# Reading a Minibinder Interface One Substitution at a Time

A lone phenylalanine, set among leucines and charged loop residues, is the only aromatic side chain at our site on aminoglycoside 6'-N-acetyltransferase I from Alphaproteobacteria. What should a 64-residue helical minibinder offer such a surface? Every structure and binding effect here is predicted by computation, and none is measured.

The target sequence: MPILLKRLTAVDAALLANIGPDVFDEPVQPDRLARYLAAPGHLMVLAFDGDLVVGQCTGVVHHHPDKVSELYVDEVGTASSHLRQGIASTLLEALFAWGRELGCEEAWLGTELDNTAANGLYRKFNGAEDTMKYYEFDLR

The starting binder: SIDLEALNEDELFAVWVAASLLLRILREMEASGEYSEETVEQARESRKITEAFVEEARAVYQSR

Each variant makes one substitution in the working design, meaning the best binder so far, and is compared with it.

## 1. Tryptophan 16 to arginine

Binder Trp16 lies in the first helix. The starting design has no reliable placement on the target, so its contacts are unknown. Before this substitution goes on the order sheet, does it hurt binding?

Prediction: Yes, binding suffers. The variant cannot be placed either, so no contact explains why a charged chain does worse than the ring.

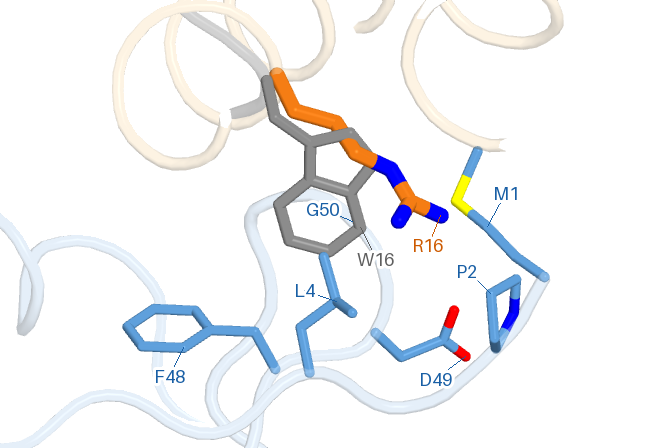
Tryptophan 16 to arginine is shown with the old side chain gray, the new one orange, and target residues including Met1, Leu4 and Phe48 blue. Throughout, dashed lines are the polar contacts of just the one model drawn; the text goes by what most predictions agree on, which may be fewer bonds.

## 2. Arginine 58 to tyrosine

Binder Arg58 sits in the second helix, its partners unknown. Is trading its positive charge for an aromatic ring likely to harm binding?

Prediction: Yes, likely harmful. The complex remains uncertain and offers no structural reason. Arg58 stays.

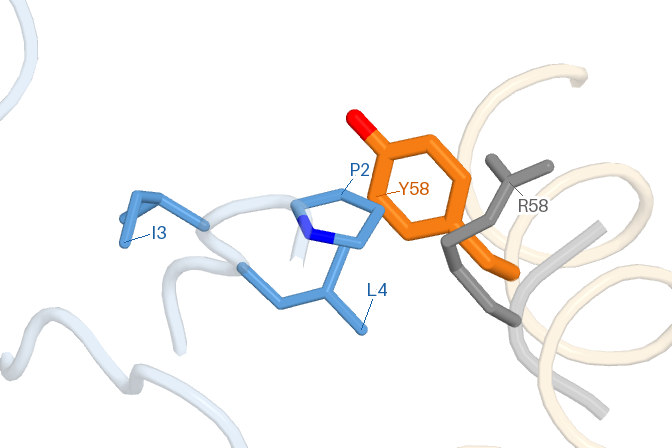
Arginine 58 to tyrosine appears with target Pro2, Ile3 and Leu4.

## 3. Phenylalanine 13 to histidine

Binder Phe13, in the first helix, also has no dependable contacts. Relative to the working design, is the histidine variant a tighter or a looser binder?

Prediction: Looser. A smaller, more polar ring may be unwelcome, though there is no trustworthy arrangement against which to check this.

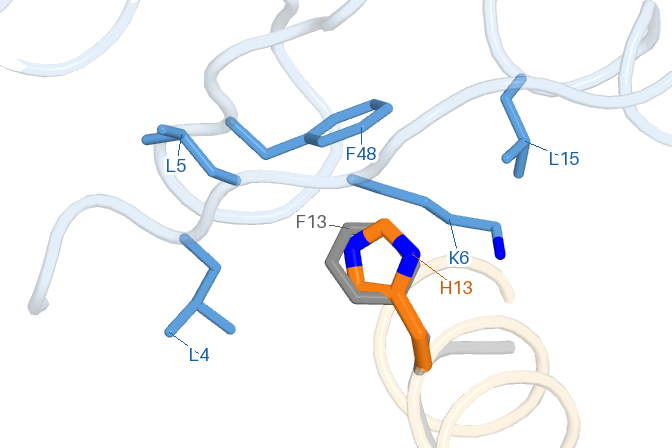
Phenylalanine 13 to histidine is drawn with target Leu4, Lys6, Leu15 and Phe48.

## 4. Tyrosine 61 to phenylalanine

This substitution removes only the hydroxyl of binder Tyr61, a second-helix residue whose partners we cannot yet assign. Before we order it, does it hurt binding?

Prediction: Yes, binding suffers. The hydroxyl seems useful in this background, but the placement is too uncertain to say how.

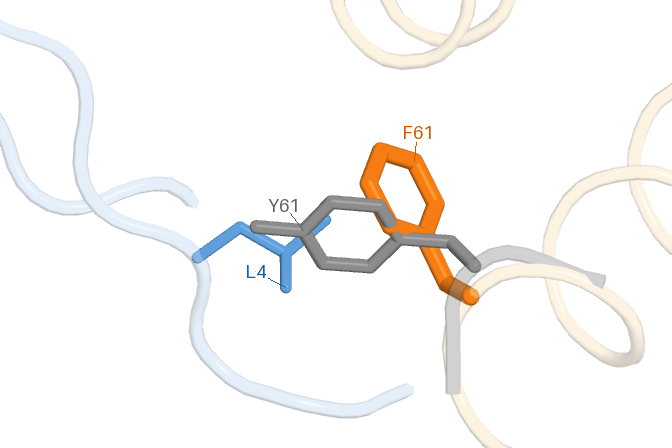
Tyrosine 61 to phenylalanine appears with target Leu4, the old binder laid onto the new pose.

## 5. Phenylalanine 13 to leucine

Leucine keeps binder position 13 hydrophobic while removing a ring whose contacts are undefined. Is that likely to be harmful?

Prediction: Yes, likely harmful. No convincing complex emerges, but the result suggests that hydrophobic character alone is insufficient here.

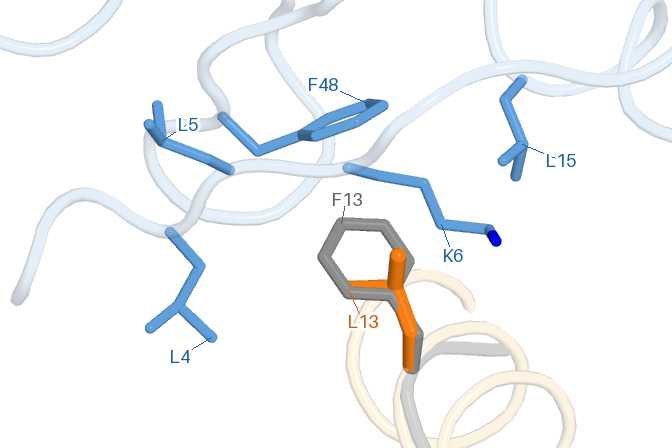
Phenylalanine 13 to leucine is shown with target Leu4, Lys6, Leu15 and Phe48.

## 6. Tryptophan 16 to glutamine

Glutamine puts a neutral, polar chain in place of binder Trp16, still without known partners. Is this variant tighter or looser?

Prediction: Looser. Its position on the target is unresolved. Arginine and glutamine both give up an aromatic surface, which may be their shared cost.

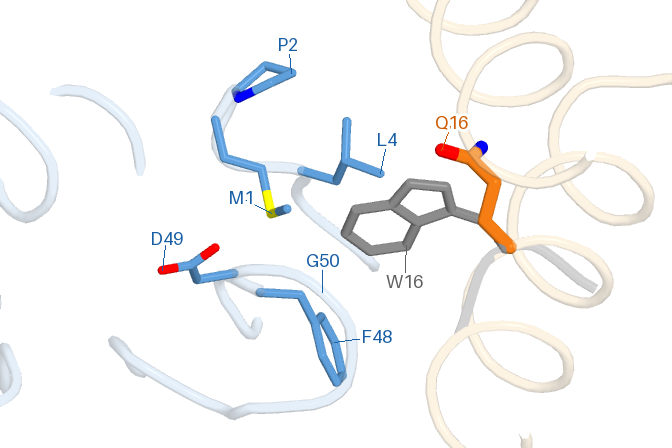
Tryptophan 16 to glutamine appears with target Met1, Leu4, Phe48 and Gly50.

## 7. Phenylalanine 13 to glutamate

Here a negative charge replaces binder Phe13, whose surroundings remain unclear. Before it joins the order, does it hurt binding?

Prediction: Yes, binding suffers. Again there are no reliable contacts to interpret, and the starting sequence remains the working design.

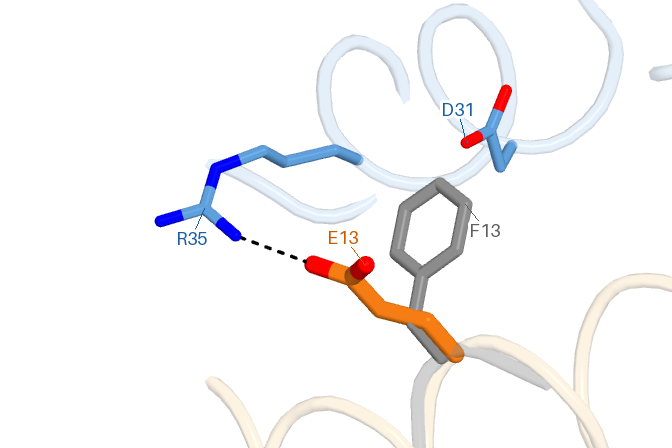
Phenylalanine 13 to glutamate is drawn with target Asp31 and Arg35, the old binder laid onto the new pose.

## 8. Tryptophan 16 to tyrosine

Tyrosine swaps the double ring of binder Trp16, its contacts unknown, for a single ring with a hydroxyl. Is that likely to harm binding?

Prediction: No, likely beneficial. The binder now takes a credible position, with Tyr16 against target Met1, Leu4 and Gly50. A compact ring may fit better than tryptophan while supplying the flat hydrophobic face that arginine and glutamine lack. Tyr16 carries forward.

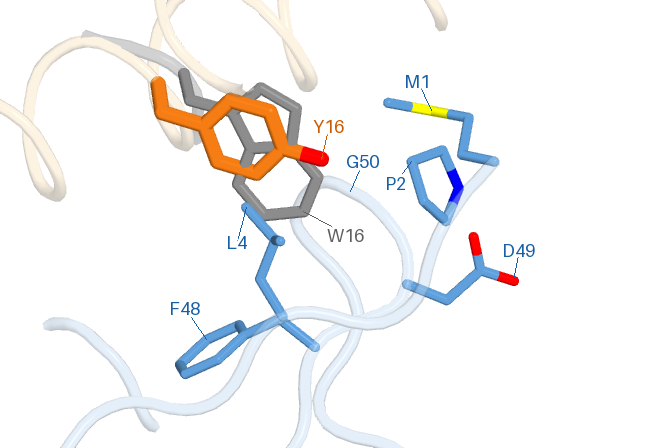
Tryptophan 16 to tyrosine is shown with target Met1, Leu4, Phe48 and Gly50.

## 9. Aspartate 10 to serine

Binder Asp10, in the first helix, forms a salt bridge with target Lys6 but lies close to the negative charge of target Asp12. Is the serine variant tighter or looser than the working design?

Prediction: Tighter. Ser10 gives up the salt bridge and hydrogen-bonds to Asp12. Turning a repulsion into an attraction probably outweighs the lost charge pair. Ser10 joins the working design.

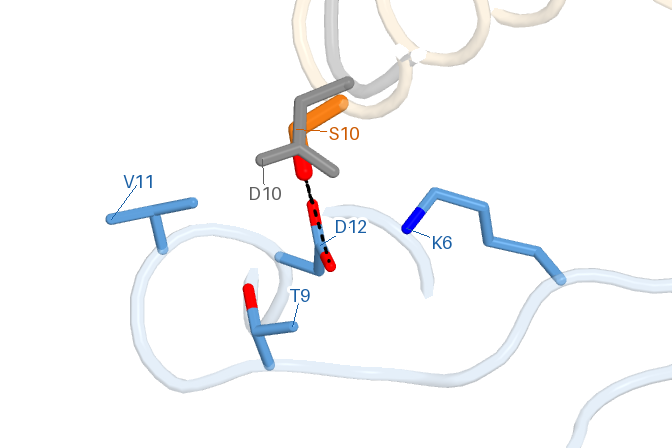
Aspartate 10 to serine appears with target Lys6, Thr9, Val11 and Asp12.

## 10. Tyrosine 61 to isoleucine

Binder Tyr61 now rests against target Leu4 and Lys6 and hydrogen-bonds to the backbone of target Leu5. Before we order isoleucine, does it hurt binding?

Prediction: No, it is essentially neutral. Ile61 keeps only the Leu4 contact, while binder Phe13 exchanges target Leu15 for Leu5. Branched hydrophobic packing may offset the missing hydroxyl in a way phenylalanine does not, although that variant has a different background. Tyr61 stays.

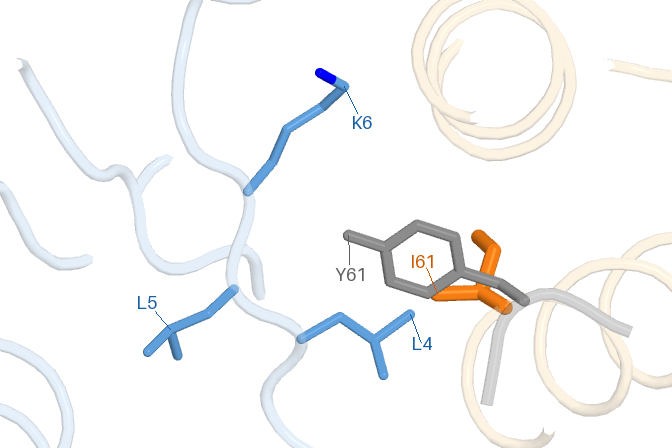
Tyrosine 61 to isoleucine is drawn with target Leu4, Leu5 and Lys6.

## 11. Arginine 58 to histidine

Binder Arg58 lies against target Pro2 and Leu4. Is histidine likely to be harmful here?

Prediction: Yes, likely harmful. His58 keeps both contacts and adds a hydrogen bond to the target backbone at Ile3, while binder Tyr16 gains others at Pro2, Phe48 and Gly50. However, binder Ser10 loses target Asp12, and binder Val17 loses target Leu15 and Phe48. A ring here, whether histidine or tyrosine, may seat the binder less well than flexible arginine, which stays.

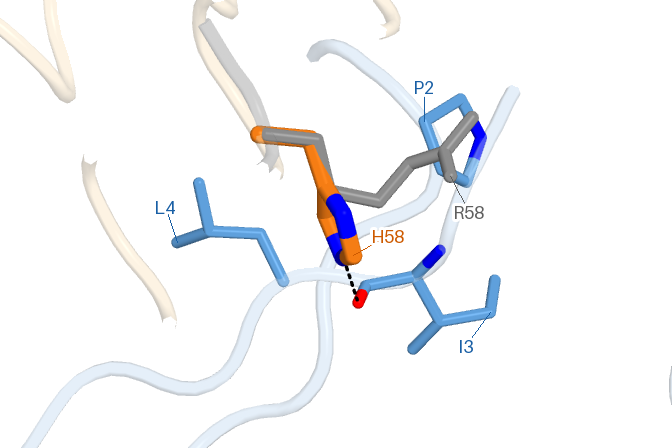
Arginine 58 to histidine appears with target Pro2, Ile3 and Leu4, the old binder laid onto the new pose.

## 12. Arginine 24 to glutamate

Binder Arg24, in the first helix, forms a salt bridge with Asp51 on a target loop. With that charge reversed, is the binder tighter or looser?

Prediction: Far looser. The variant can no longer be placed reliably. Glutamate presumably turns an anchoring attraction into repulsion, and we keep Arg24.

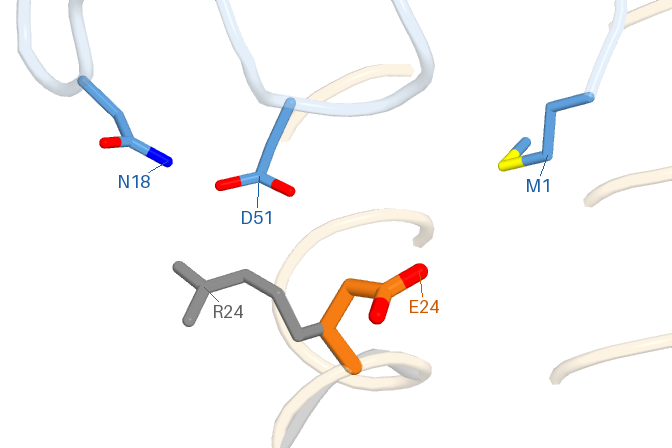
Arginine 24 to glutamate is shown with target Met1, Asn18 and Asp51, the variant laid onto the earlier design's pose.

## 13. Phenylalanine 13 to tryptophan

Binder Phe13 nestles among target Leu4, Lys6, Leu15 and Phe48. Before a larger ring goes on the order sheet, does it hurt binding?

Prediction: Yes, binding suffers badly. Trp13 retains all those partners except Lys6, which gains a salt bridge with binder Glu9. Binder Tyr16 adds hydrogen bonds to the target backbone at Pro2 and Phe48. Yet binder Ser10 and Val17 lose the same contacts as in the His58 variant, suggesting that the extra bulk displaces the first helix. Phe13 stays.

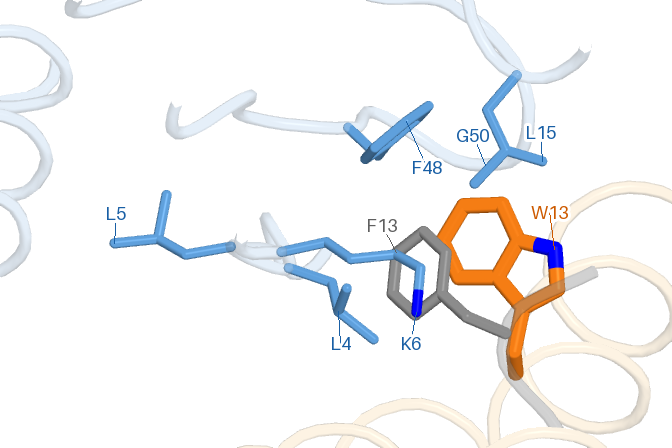
Phenylalanine 13 to tryptophan is drawn with target Leu4, Lys6, Leu15 and Phe48.

## 14. Serine 20 to asparagine

Binder Ser20, in the first helix, meets the target loop at Gly50 and Asp51. Is asparagine likely to harm binding?

Prediction: No, likely beneficial. Asn20 touches the same pair, and binder Tyr16 loses its contact with Gly50. The larger amide may fill the space beside the loop better, though the contacts do not establish this. Asn20 carries forward.

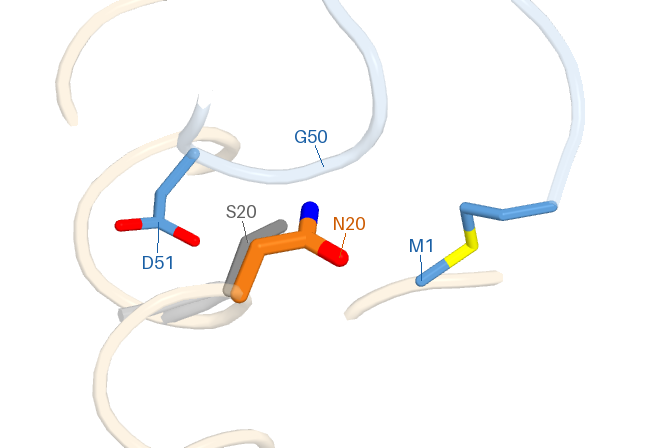
Serine 20 to asparagine appears with target Met1, Gly50 and Asp51.

## 15. Serine 10 to tyrosine

Binder Ser10 hydrogen-bonds to target Asp12. Tyrosine also offers a hydroxyl, mounted on a ring. Is this variant tighter or looser?

Prediction: Looser. Tyr10 leans on target Val11 and loses the hydrogen bond. Its hydroxyl probably extends too far to serve Asp12, so Ser10 stays.

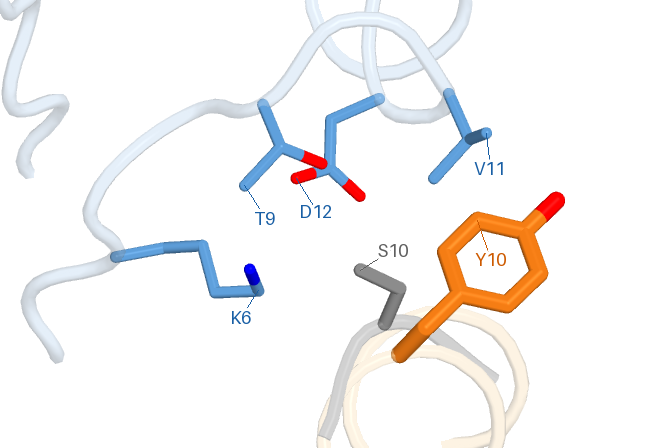
Serine 10 to tyrosine is shown with target Lys6, Thr9, Val11 and Asp12.

## 16. Leucine 21 to lysine

Binder Leu21, in the first helix, sits against target Asp51. Before we order lysine, does it hurt binding?

Prediction: No, it actually helps. Lys21 also rests against Asp51, without a modelled salt bridge. A positive side chain plausibly suits this acidic neighbour better than a hydrocarbon does. Lys21 enters the working design.

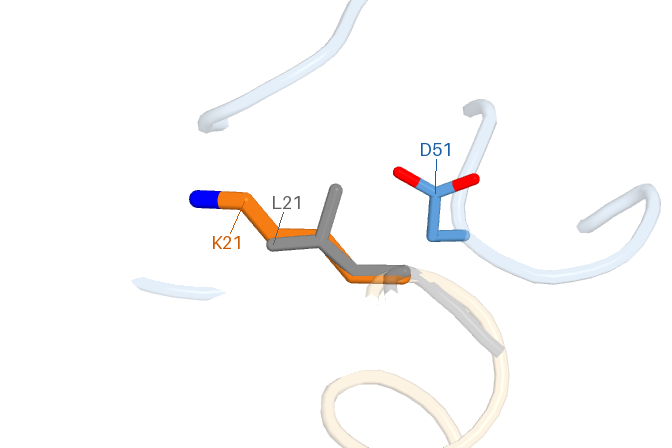
Leucine 21 to lysine is drawn with target Asp51.

## 17. Tyrosine 61 to glutamate

Binder Tyr61 still contacts target Leu4 and Lys6 and hydrogen-bonds to the Leu5 backbone. Is glutamate likely to be harmful?

Prediction: Yes, likely very harmful. Glu61 only grazes Leu4 and Leu5, and binder Phe13 exchanges target Leu15 for Leu5. Isoleucine causes that same exchange and loses the hydrogen bond without a predicted penalty, so the probable cost is replacing hydrophobic cover on Leu4 with a charge. Tyr61 stays.

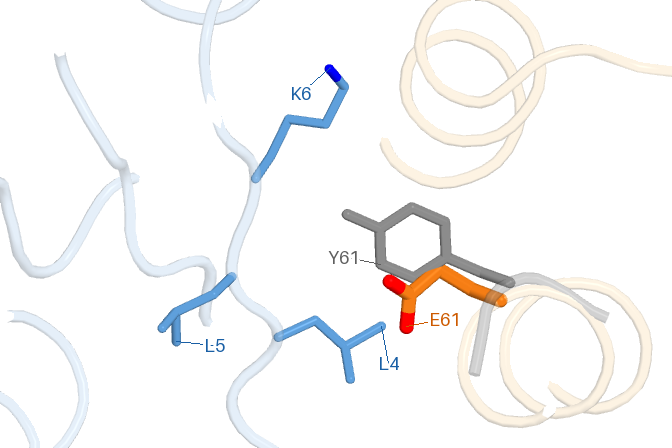
Tyrosine 61 to glutamate appears with target Leu4, Leu5 and Lys6.

## 18. Arginine 27 to valine

Binder Arg27, in the first helix, just brushes target Met1. Relative to the working design, is the valine variant tighter or looser?

Prediction: Neither; computed affinity is about the same. Val27 makes no persistent target contact, suggesting that this position lies at the margin of the interface. Arg27 stays.

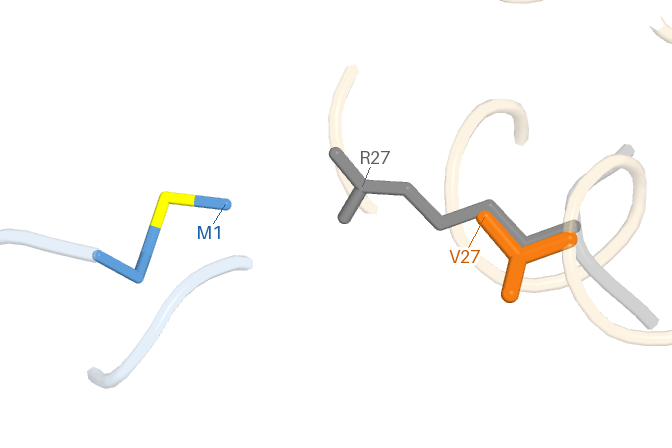
Arginine 27 to valine is shown with target Met1.

## What this target wants

The best design overall combines aspartate 10 to serine, tryptophan 16 to tyrosine, serine 20 to asparagine and leucine 21 to lysine. It is predicted to bind far better than the start, with a confidently modelled interface.

Its sequence: SIDLEALNESELFAVYVAANKLLRILREMEASGEYSEETVEQARESRKITEAFVEEARAVYQSR

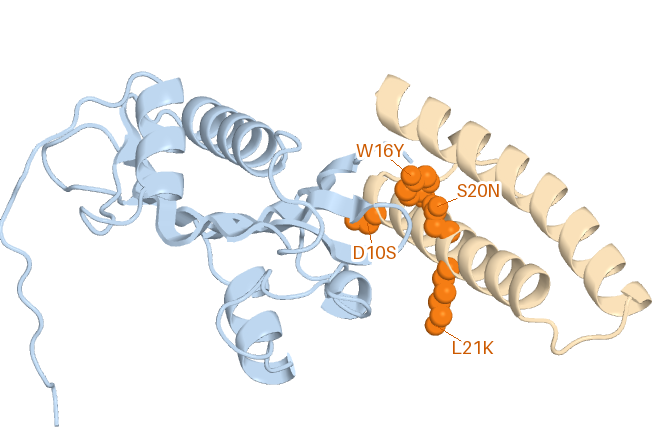
The final complex shows the target in pale blue and the binder in pale orange, with side chains that differ from the start as orange spheres.

The predictions favor a hydrophobic centre on the binder's first helix. Phe13 and Val17 cover target Leu15 and Phe48, while Phe13 and Tyr16 meet target Leu4. Ring size appears to matter: phenylalanine beats every replacement tried at 13, and tyrosine beats tryptophan at 16, where arginine and glutamine fare worse still. On the second helix, the predictions favor arginine over rings at 58, and tyrosine or isoleucine at 61, both positions again resting on Leu4.

Around that centre, they favor side chains suited to the target's aspartates: a small hydrogen-bond donor at binder position 10 for Asp12, and asparagine at 20 with positive charges at 21 and 24 for the Asp51 loop. The largest predicted penalties come from tryptophan at 13 and glutamate at 24 or 61, making these the substitutions most worth avoiding.